Substitutions at the interface of a nanobody with an SCP2 domain-containing protein

The surface that this nanobody covers on its target, an SCP2 domain-containing protein from Alphaproteobacteria, is formed by helices and their adjoining loops. It includes a nonpolar stretch of proline and methionine, along with basic and acidic side chains. All structures and binding effects described here are computed, and experiments would be needed to confirm them.

Target sequence: MADLASLVEAIRDRAEALSELGYKVRFDLSDTGEAILLDATGGSVEVGEGTGEADAVLKLSTDTLDKLISGRIGPMMAFSTGRLKVEGSQGVALKLAGLLDKD

Starting nanobody sequence: QVQLVETGGGLVQPGGSLRLSCTASGFTFSKYAMNWVRQAPGKGLEWLSGIDTDGSDIDYADSVKGRFTISRDNAKNTLYLQMNSLQPDDTAVYFCARDRGSDVVLPGIGNMYWGQGTQVTVSS

Predicted complex (target, then binder):
Amino acid sequence: MADLASLVEAIRDRAEALSELGYKVRFDLSDTGEAILLDATGGSVEVGEGTGEADAVLKLSTDTLDKLISGRIGPMMAFSTGRLKVEGSQGVALKLAGLLDKD
Amino acid sequence: QVQLVETGGGLVQPGGSLRLSCTASGFTFSKYAMNWVRQAPGKGLEWLSGIDTDGSDIDYADSVKGRFTISRDNAKNTLYLQMNSLQPDDTAVYFCARDRGSDVVLPGIGNMYWGQGTQVTVSS
């Protein structure tokens, strides 16, 4: 059900909460080979398909990302089961998780 | 305020069974994924199992797979852990944890989102 465009839009819907992040995060979608780049470095949040460098890279399936964004599963379950892998700054990934949980 | 209260621990012989309960209050339980973790004496936290908001997505750590069963009853705001074939290495304090918290550190180390724990002791 979740395709790239709907995942990008779901992240964009969180832009107000994510504006405090201050870092770049890339989501590498393991099932499709696509990537989403979240750039919160410029005082606004830019989200789109992209493979540029990031401060943290989250490797997960489209299903896992959809469930995390919608709150059906949380980062603890996803990370502990290996459905979510983090490369780069784990601190950035933790800050992102905290911001997404604010609502 | 968020509260999680674990019950059902105790002393049990090797091979025995216990069922833990975790009663939630102060938040909409059905909107959160839940986990069980444990801490053996002098050791760090070990994640055991997680369950999504409606119980359709469940997973276990290899160390407990096949012996422990997680479940939830959203109408009663309660999370369960059925523990079978208990061994001395299962001796620990067992905590339930809410997966999404404002102070969450991976993997879910935020203190205000788990309970006091319940002691499980497996010994002859």

Residues are numbered sequentially along each chain, without an antibody numbering scheme. Substitutions are always in the nanobody, and each mutant is made from and compared with the baseline, the best design up to that point.

The I51R mutant is predicted to be a far worse binder than the starting baseline. I51, in CDR2, only grazes target M77, and with arginine there the nanobody cannot be placed reliably on the target. So slight a contact explains little, but a long, charged side chain may disturb the packing that supports the loop.

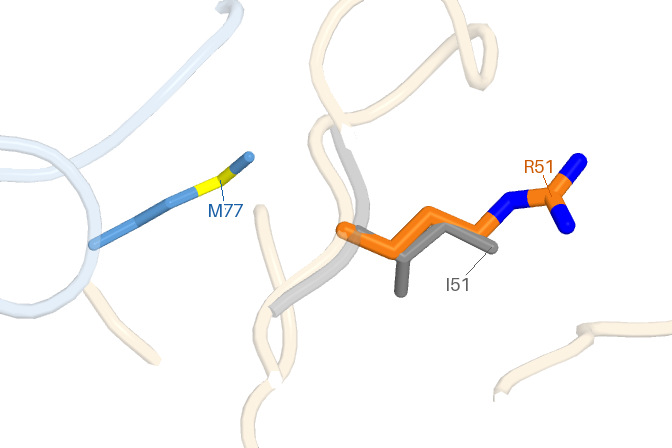
I51R is laid onto the earlier design's pose near target M77, with the old side chain gray, the new one orange and target residues blue. Only one of the repeated predictions is pictured each time, with dashes for its possible hydrogen bonds; only those that persist from model to model count as bonds in the text.

Following D57I, the nanobody is expected to bind much more weakly. D57 in CDR2 forms salt bridges with target K67 and R83, whereas the mutant has no dependable binding mode. Isoleucine probably leaves these basic residues without a compensating charge.

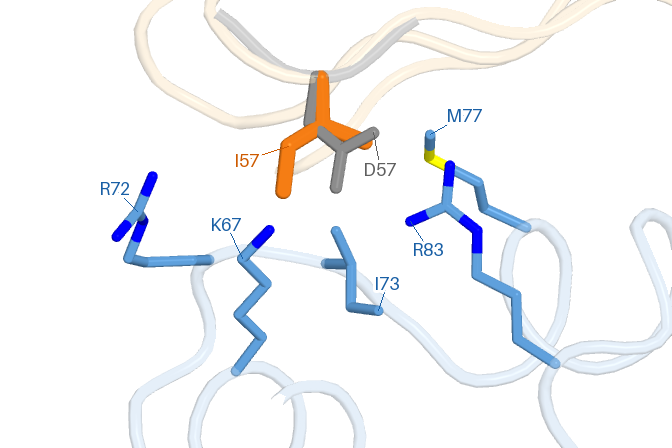
D57I is overlaid on the earlier pose with target K67, R72, I73, M77 and R83.

According to the model, M112A likely enhances binding, and this mutant becomes the baseline. Neither methionine nor alanine at this CDR3 position makes a persistent contact with the target, so the contacts do not explain the gain. An indirect effect on the shape of the loop is possible.

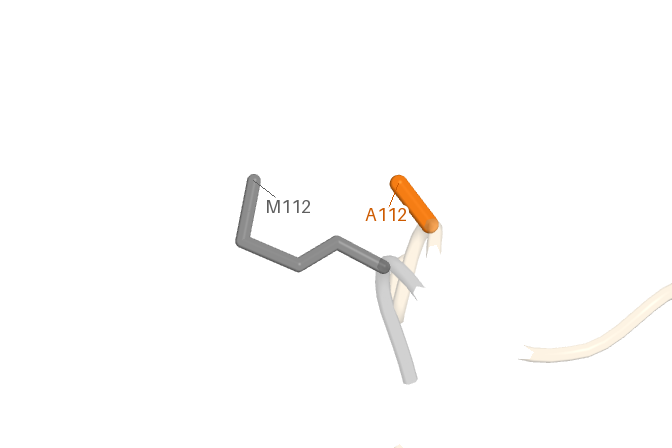
M112A is shown with no target residue close enough to be drawn.

Predicted engagement of the target falls sharply in the D57E mutant. Glutamate retains the charge that pairs with target K67 and R83, yet no well-defined complex emerges. Charge alone thus seems insufficient, and the extra methylene may carry the carboxylate out of position.

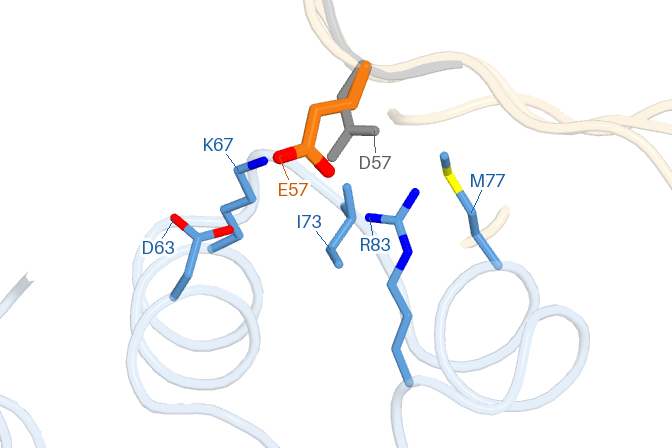
D57E is overlaid on the earlier pose with target D63, K67, I73, M77 and R83.

Introduced together, N35F+S56E+D59Q are a large setback for modelled binding. In CDR1, F35 lies against target M76 as asparagine does. In CDR2, E56 only brushes target R72, to which serine forms a hydrogen bond, and Q59 keeps the contact with target T81 and reaches M77 but gives up the salt bridge to R83. Nanobody D57 also gains contact with target M77, while nanobody A97 and W114 lose theirs with target M76. Lost polar pairing and crowding by the phenyl ring are both plausible causes, and their effects cannot be separated here.

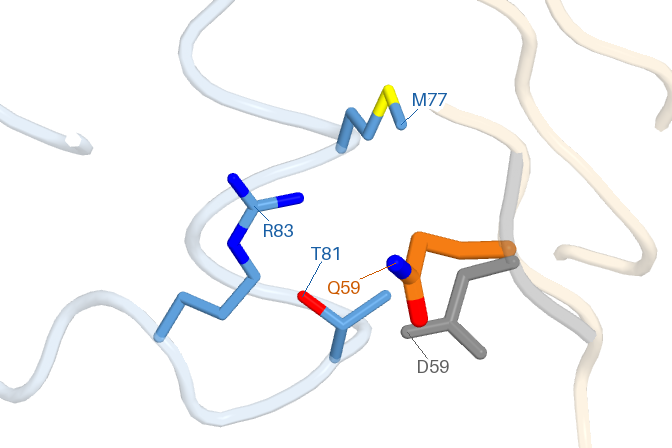
D59Q is shown with target M77, T81 and R83.

The D57Q mutant looks, in the prediction, like a far worse binder than the baseline. Glutamine can form hydrogen bonds but cannot replace the salt bridges to target K67 and R83, and the nanobody's placement becomes uncertain. Together with the isoleucine and glutamate results, this suggests that the site needs both the charge and the short reach of aspartate.

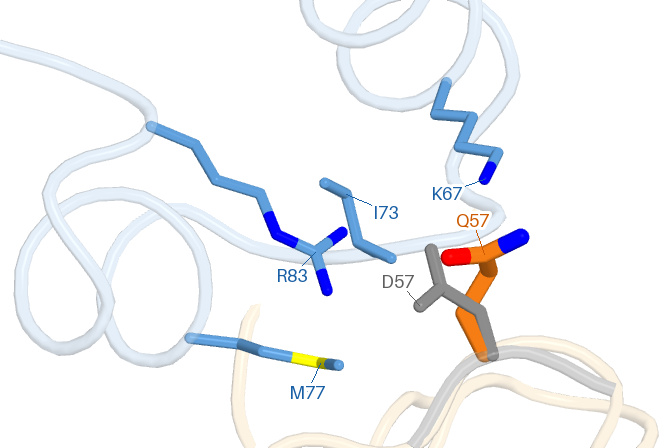
D57Q is overlaid on the earlier pose with target K67, I73, M77 and R83.

After N35Y, computed binding is much weaker. The compact asparagine rests against target M76, whereas the tyrosine mutant finds no reliable fit. There is probably too little room for an aromatic ring, a reading consistent with the mutant that carries F35.

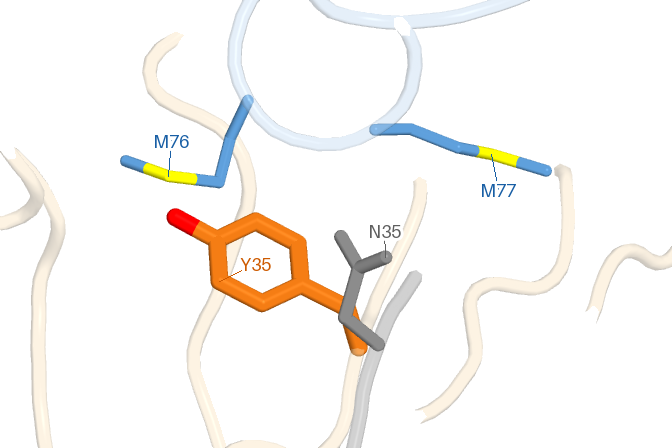
N35Y is shown with target M76 and M77.

The model indicates that D54T+S56I+G101E likely diminishes binding. In CDR2, the salt bridge from position 54 to target R72 becomes a hydrogen bond, and the hydrogen bond from position 56 to that arginine gives way to a glancing contact. In CDR3, E101 loses the backbone hydrogen bond that glycine makes to target D101, perhaps through charge repulsion or reduced flexibility. Any of these changes could contribute.

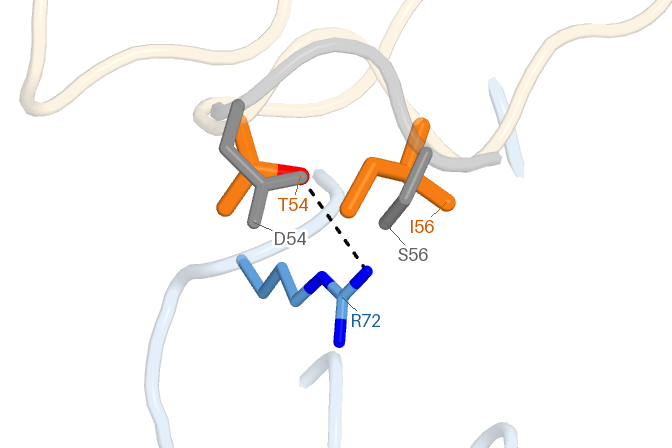
D54T+S56I is shown with target R72.

Modelled engagement of the target drops steeply with D99F. D99 in CDR3 sits against target G74 and M76 and forms hydrogen bonds to the backbone of M76 and M77, near the start of a helix. A carboxylate suits the free amide groups typical of such a site. Phenylalanine cannot accept those bonds, which may be why no convincing complex is found.

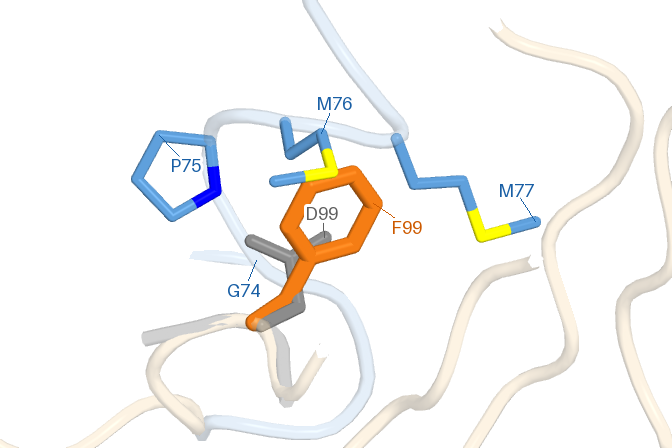
D99F is overlaid on the earlier pose with target G74, P75, M76 and M77.

In this nanobody, T53S+D59H+V104F is a major setback for predicted binding. In the baseline, T53 of CDR2 lies against target R72 and shares a backbone hydrogen bond with it, D59 contacts target T81 and pairs with R83, and V104 of CDR3 meets target L94. The mutant's orientation is too uncertain to assign contacts. Loss of the negative charge at position 59 is a candidate cause, as in the mutant containing D59Q, but neither isolates it.

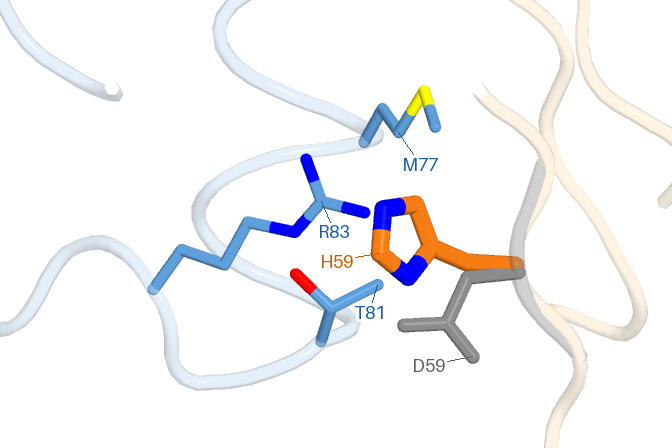
D59H is overlaid on the earlier pose with target M77, T81 and R83.

The D54L mutant is predicted to bind neither better nor worse than the baseline and is not carried forward. Leucine replaces the salt bridge to target R72 with packing against the same residue. That packing may offset the loss, or the bridge may be dispensable because nanobody D52 also offers the arginine a negative charge.

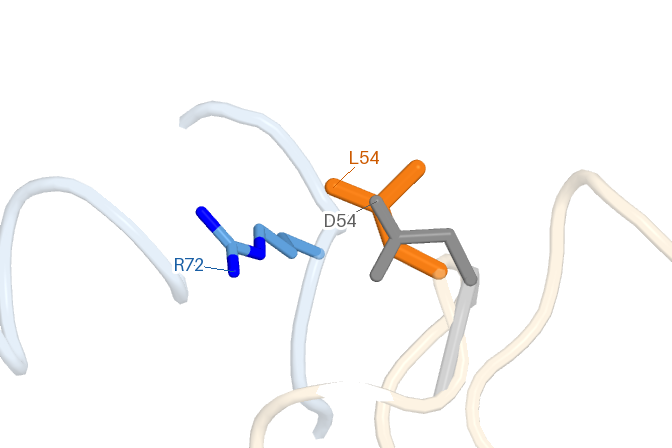
D54L is shown with target R72.

Following D52I, the nanobody is expected to bind more weakly. Isoleucine at this CDR2 position stays against target R72 and adds contacts with I73 and M77, while nanobody D99 gains one with target P75. However, target R72 loses its salt bridges with nanobody D52 and D54 and its hydrogen bond with S56. The added nonpolar contact apparently does not make up for this polar network.

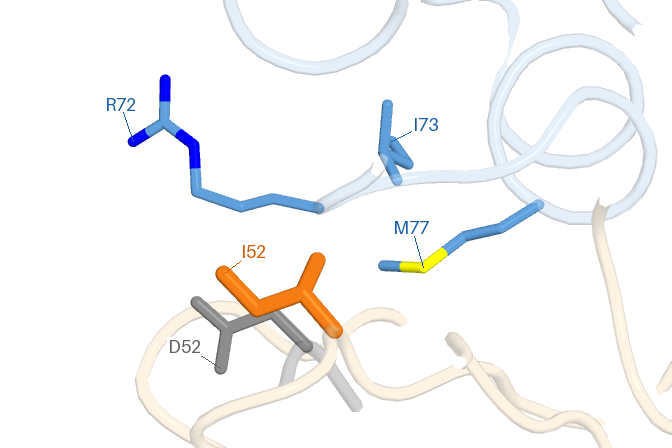
D52I is shown with target R72, I73 and M77.

By the model's estimate, D99H likely diminishes binding greatly. The baseline's hydrogen bonds to the backbone of target M76 and M77 give way to a poorly defined complex. Histidine is polar but bulkier than aspartate and not anionic, so, like phenylalanine, it seems ill suited to capping the helix.

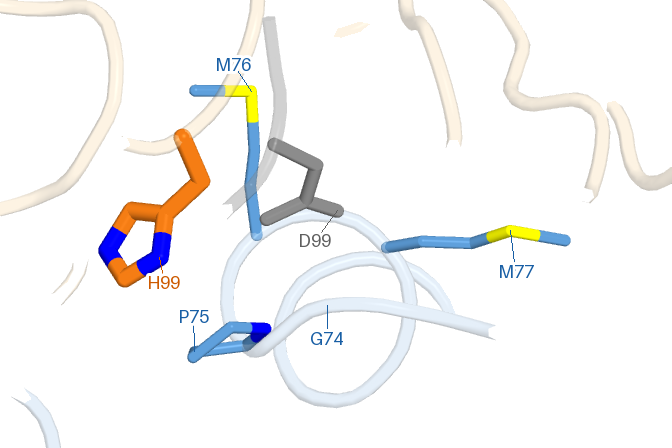
D99H is overlaid on the earlier pose with target G74, P75, M76 and M77.

Computed engagement of the target wanes in the R100I mutant. Isoleucine at this CDR3 position still touches target D101 and adds contact with P75, but arginine's salt bridge to D101 disappears, as does the backbone hydrogen bond from nanobody G101. A positive charge appears more useful beside this acidic residue than extra nonpolar surface.

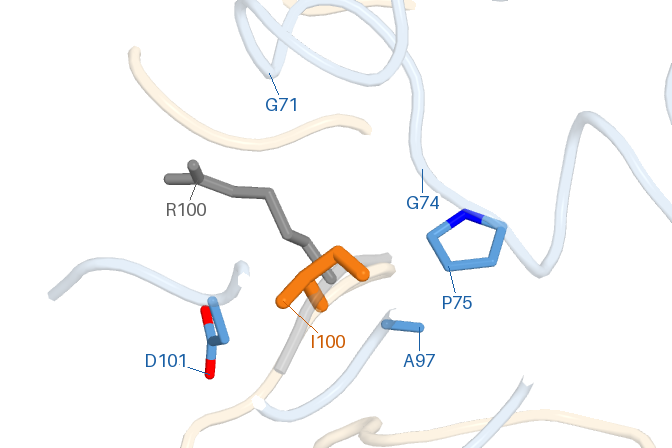
R100I is shown with target G71, G74, P75, A97 and D101.

Introduced into the baseline, D52T is a severe setback for predicted binding. Threonine cannot reproduce aspartate's salt bridge to target R72, and the model settles on no clear arrangement. It may fare worse than isoleucine because it removes the charge while offering less packing in return.

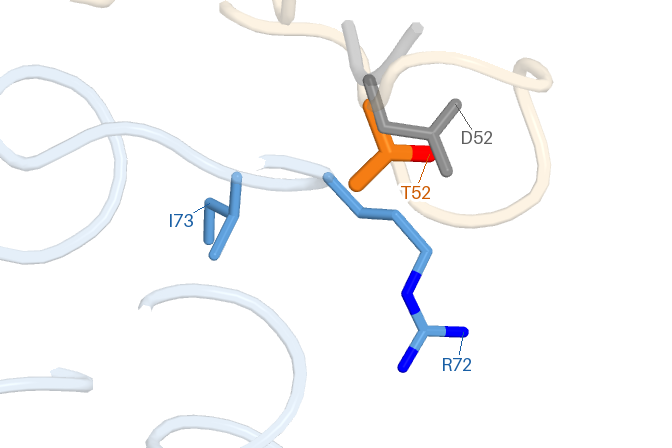
D52T is shown with target R72 and I73.

The A97L mutant looks like a better binder in the model and becomes the baseline, with M112A retained. At the base of CDR3, alanine and leucine both contact target M76, although nanobody W114 loses its contact with that methionine in the mutant. The larger aliphatic side chain probably fills the space beside target M76 more closely.

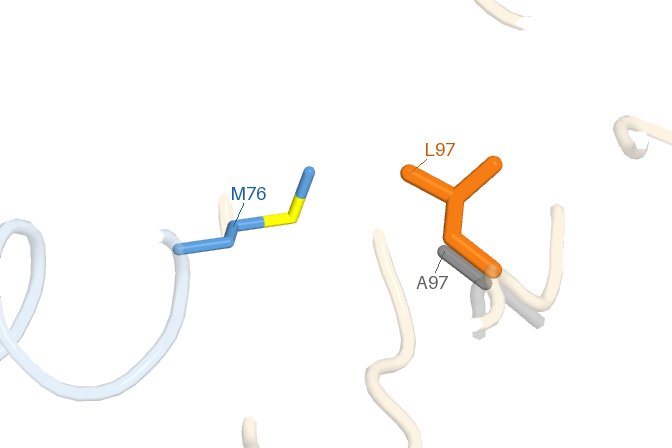
A97L is shown with target M76.

With D54G+L97A+G101K, the nanobody is predicted to bind more weakly. G54 lacks the salt bridge to target R72, and K101 lacks the backbone hydrogen bond to target D101. Nanobody A97 still meets target M76, rejoined by W114, while nanobody R100 gains contact with target G71 and approaches the like-charged target R14. Reversing the favorable A97L substitution probably accounts for some of the decline, though the other substitutions may add to it.

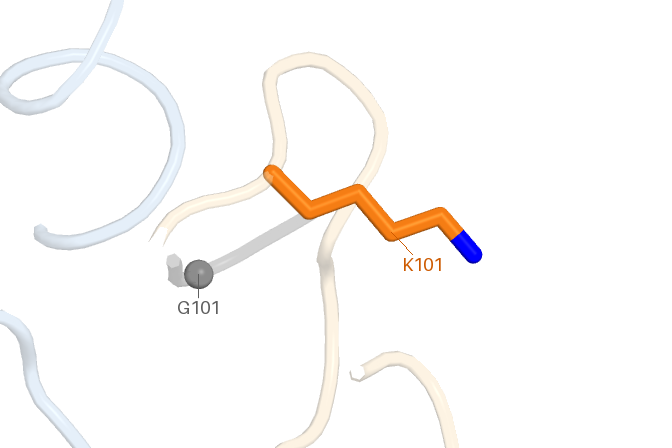
G101K is shown with the old binder laid onto the new pose and no target residue near enough to be drawn.

The prediction is that R100Y likely diminishes binding by a wide margin. Tyrosine remains against target D101 but forfeits the salt bridges that arginine makes with target D101 and D103 in this baseline. As with isoleucine, the missing positive charge is a reasonable explanation, and the rigid ring may impose a further cost.

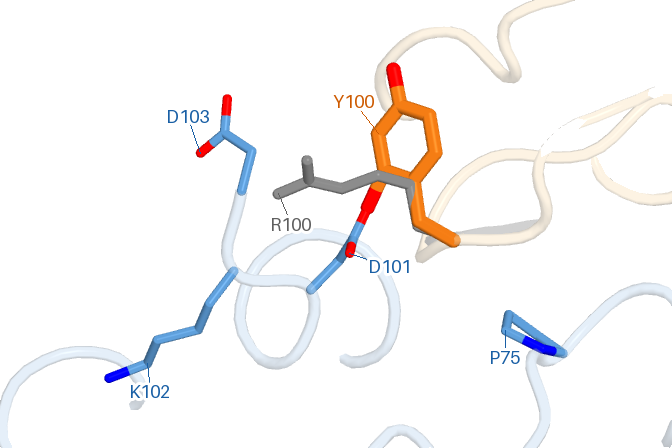
R100Y is shown with target P75, D101, K102 and D103.

Predicted engagement of the target strengthens with R100K+V104Y+I109G, and these CDR3 substitutions are kept. K100 no longer forms a salt bridge with target D101, but it hydrogen bonds to that residue's backbone and preserves the bridge to target D103. Whereas V104 only skims target L94 in the baseline, Y104 lies against target P75 and M76. Position 109 has no lasting target contact before or after. The gain may come from covering more nonpolar surface while conserving the charge, but no single substitution can be credited.

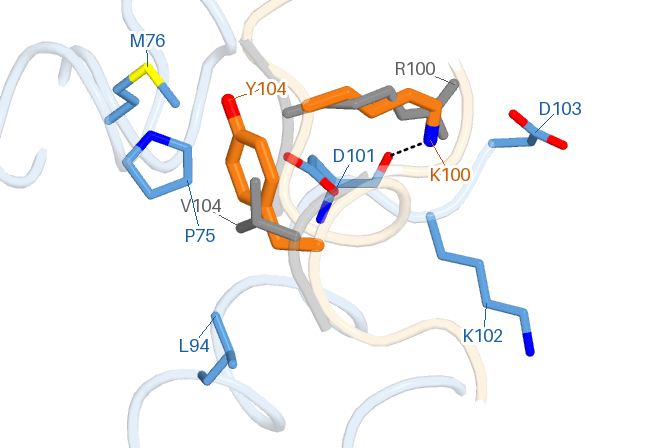
R100K+V104Y is shown with target P75, M76, L94, D101, K102 and D103.

The best design of the series therefore carries A97L+R100K+V104Y+I109G+M112A. It is predicted to bind far better than the starting nanobody, and its interface is modelled with confidence.

Final nanobody sequence: QVQLVETGGGLVQPGGSLRLSCTASGFTFSKYAMNWVRQAPGKGLEWLSGIDTDGSDIDYADSVKGRFTISRDNAKNTLYLQMNSLQPDDTAVYFCLRDKGSDYVLPGGGNAYWGQGTQVTVSS

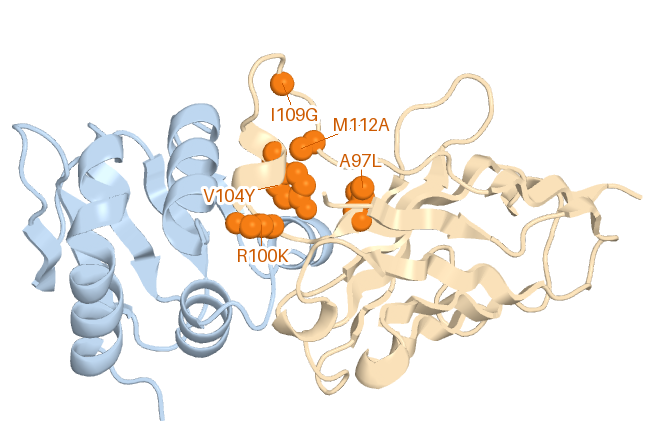
The whole final complex is shown with the target pale blue, the nanobody pale orange and the side chains that differ from the start as orange spheres.

For this target, the predictions favor short acidic side chains at specific nanobody positions: D57 against target K67 and R83, D52 against target R72, and D99 against the backbone of target M76 and M77. They also favor a positive charge at position 100, facing target D101 and D103. The polar contacts of nanobody T53, S56, D59 and G101 seem worth keeping, although that evidence comes only from combined substitutions, while position 54 tolerates leucine.

Around target M76, the predictions favor close packing, supplied by the nanobody's compact N35, framework W47 and aliphatic L97. Tyrosine at 104 extends this cover to target P75, though it is supported only in combination with K100 and G109, and alanine is preferred to methionine at 112 without steady target contact. The changes to avoid are aromatic rings at nanobody positions 35, 99 and 100, arginine at 51, a longer side chain at 57 even when it is acidic, and any trade of the charges at 52, 57, 99 or 100 for nonpolar bulk.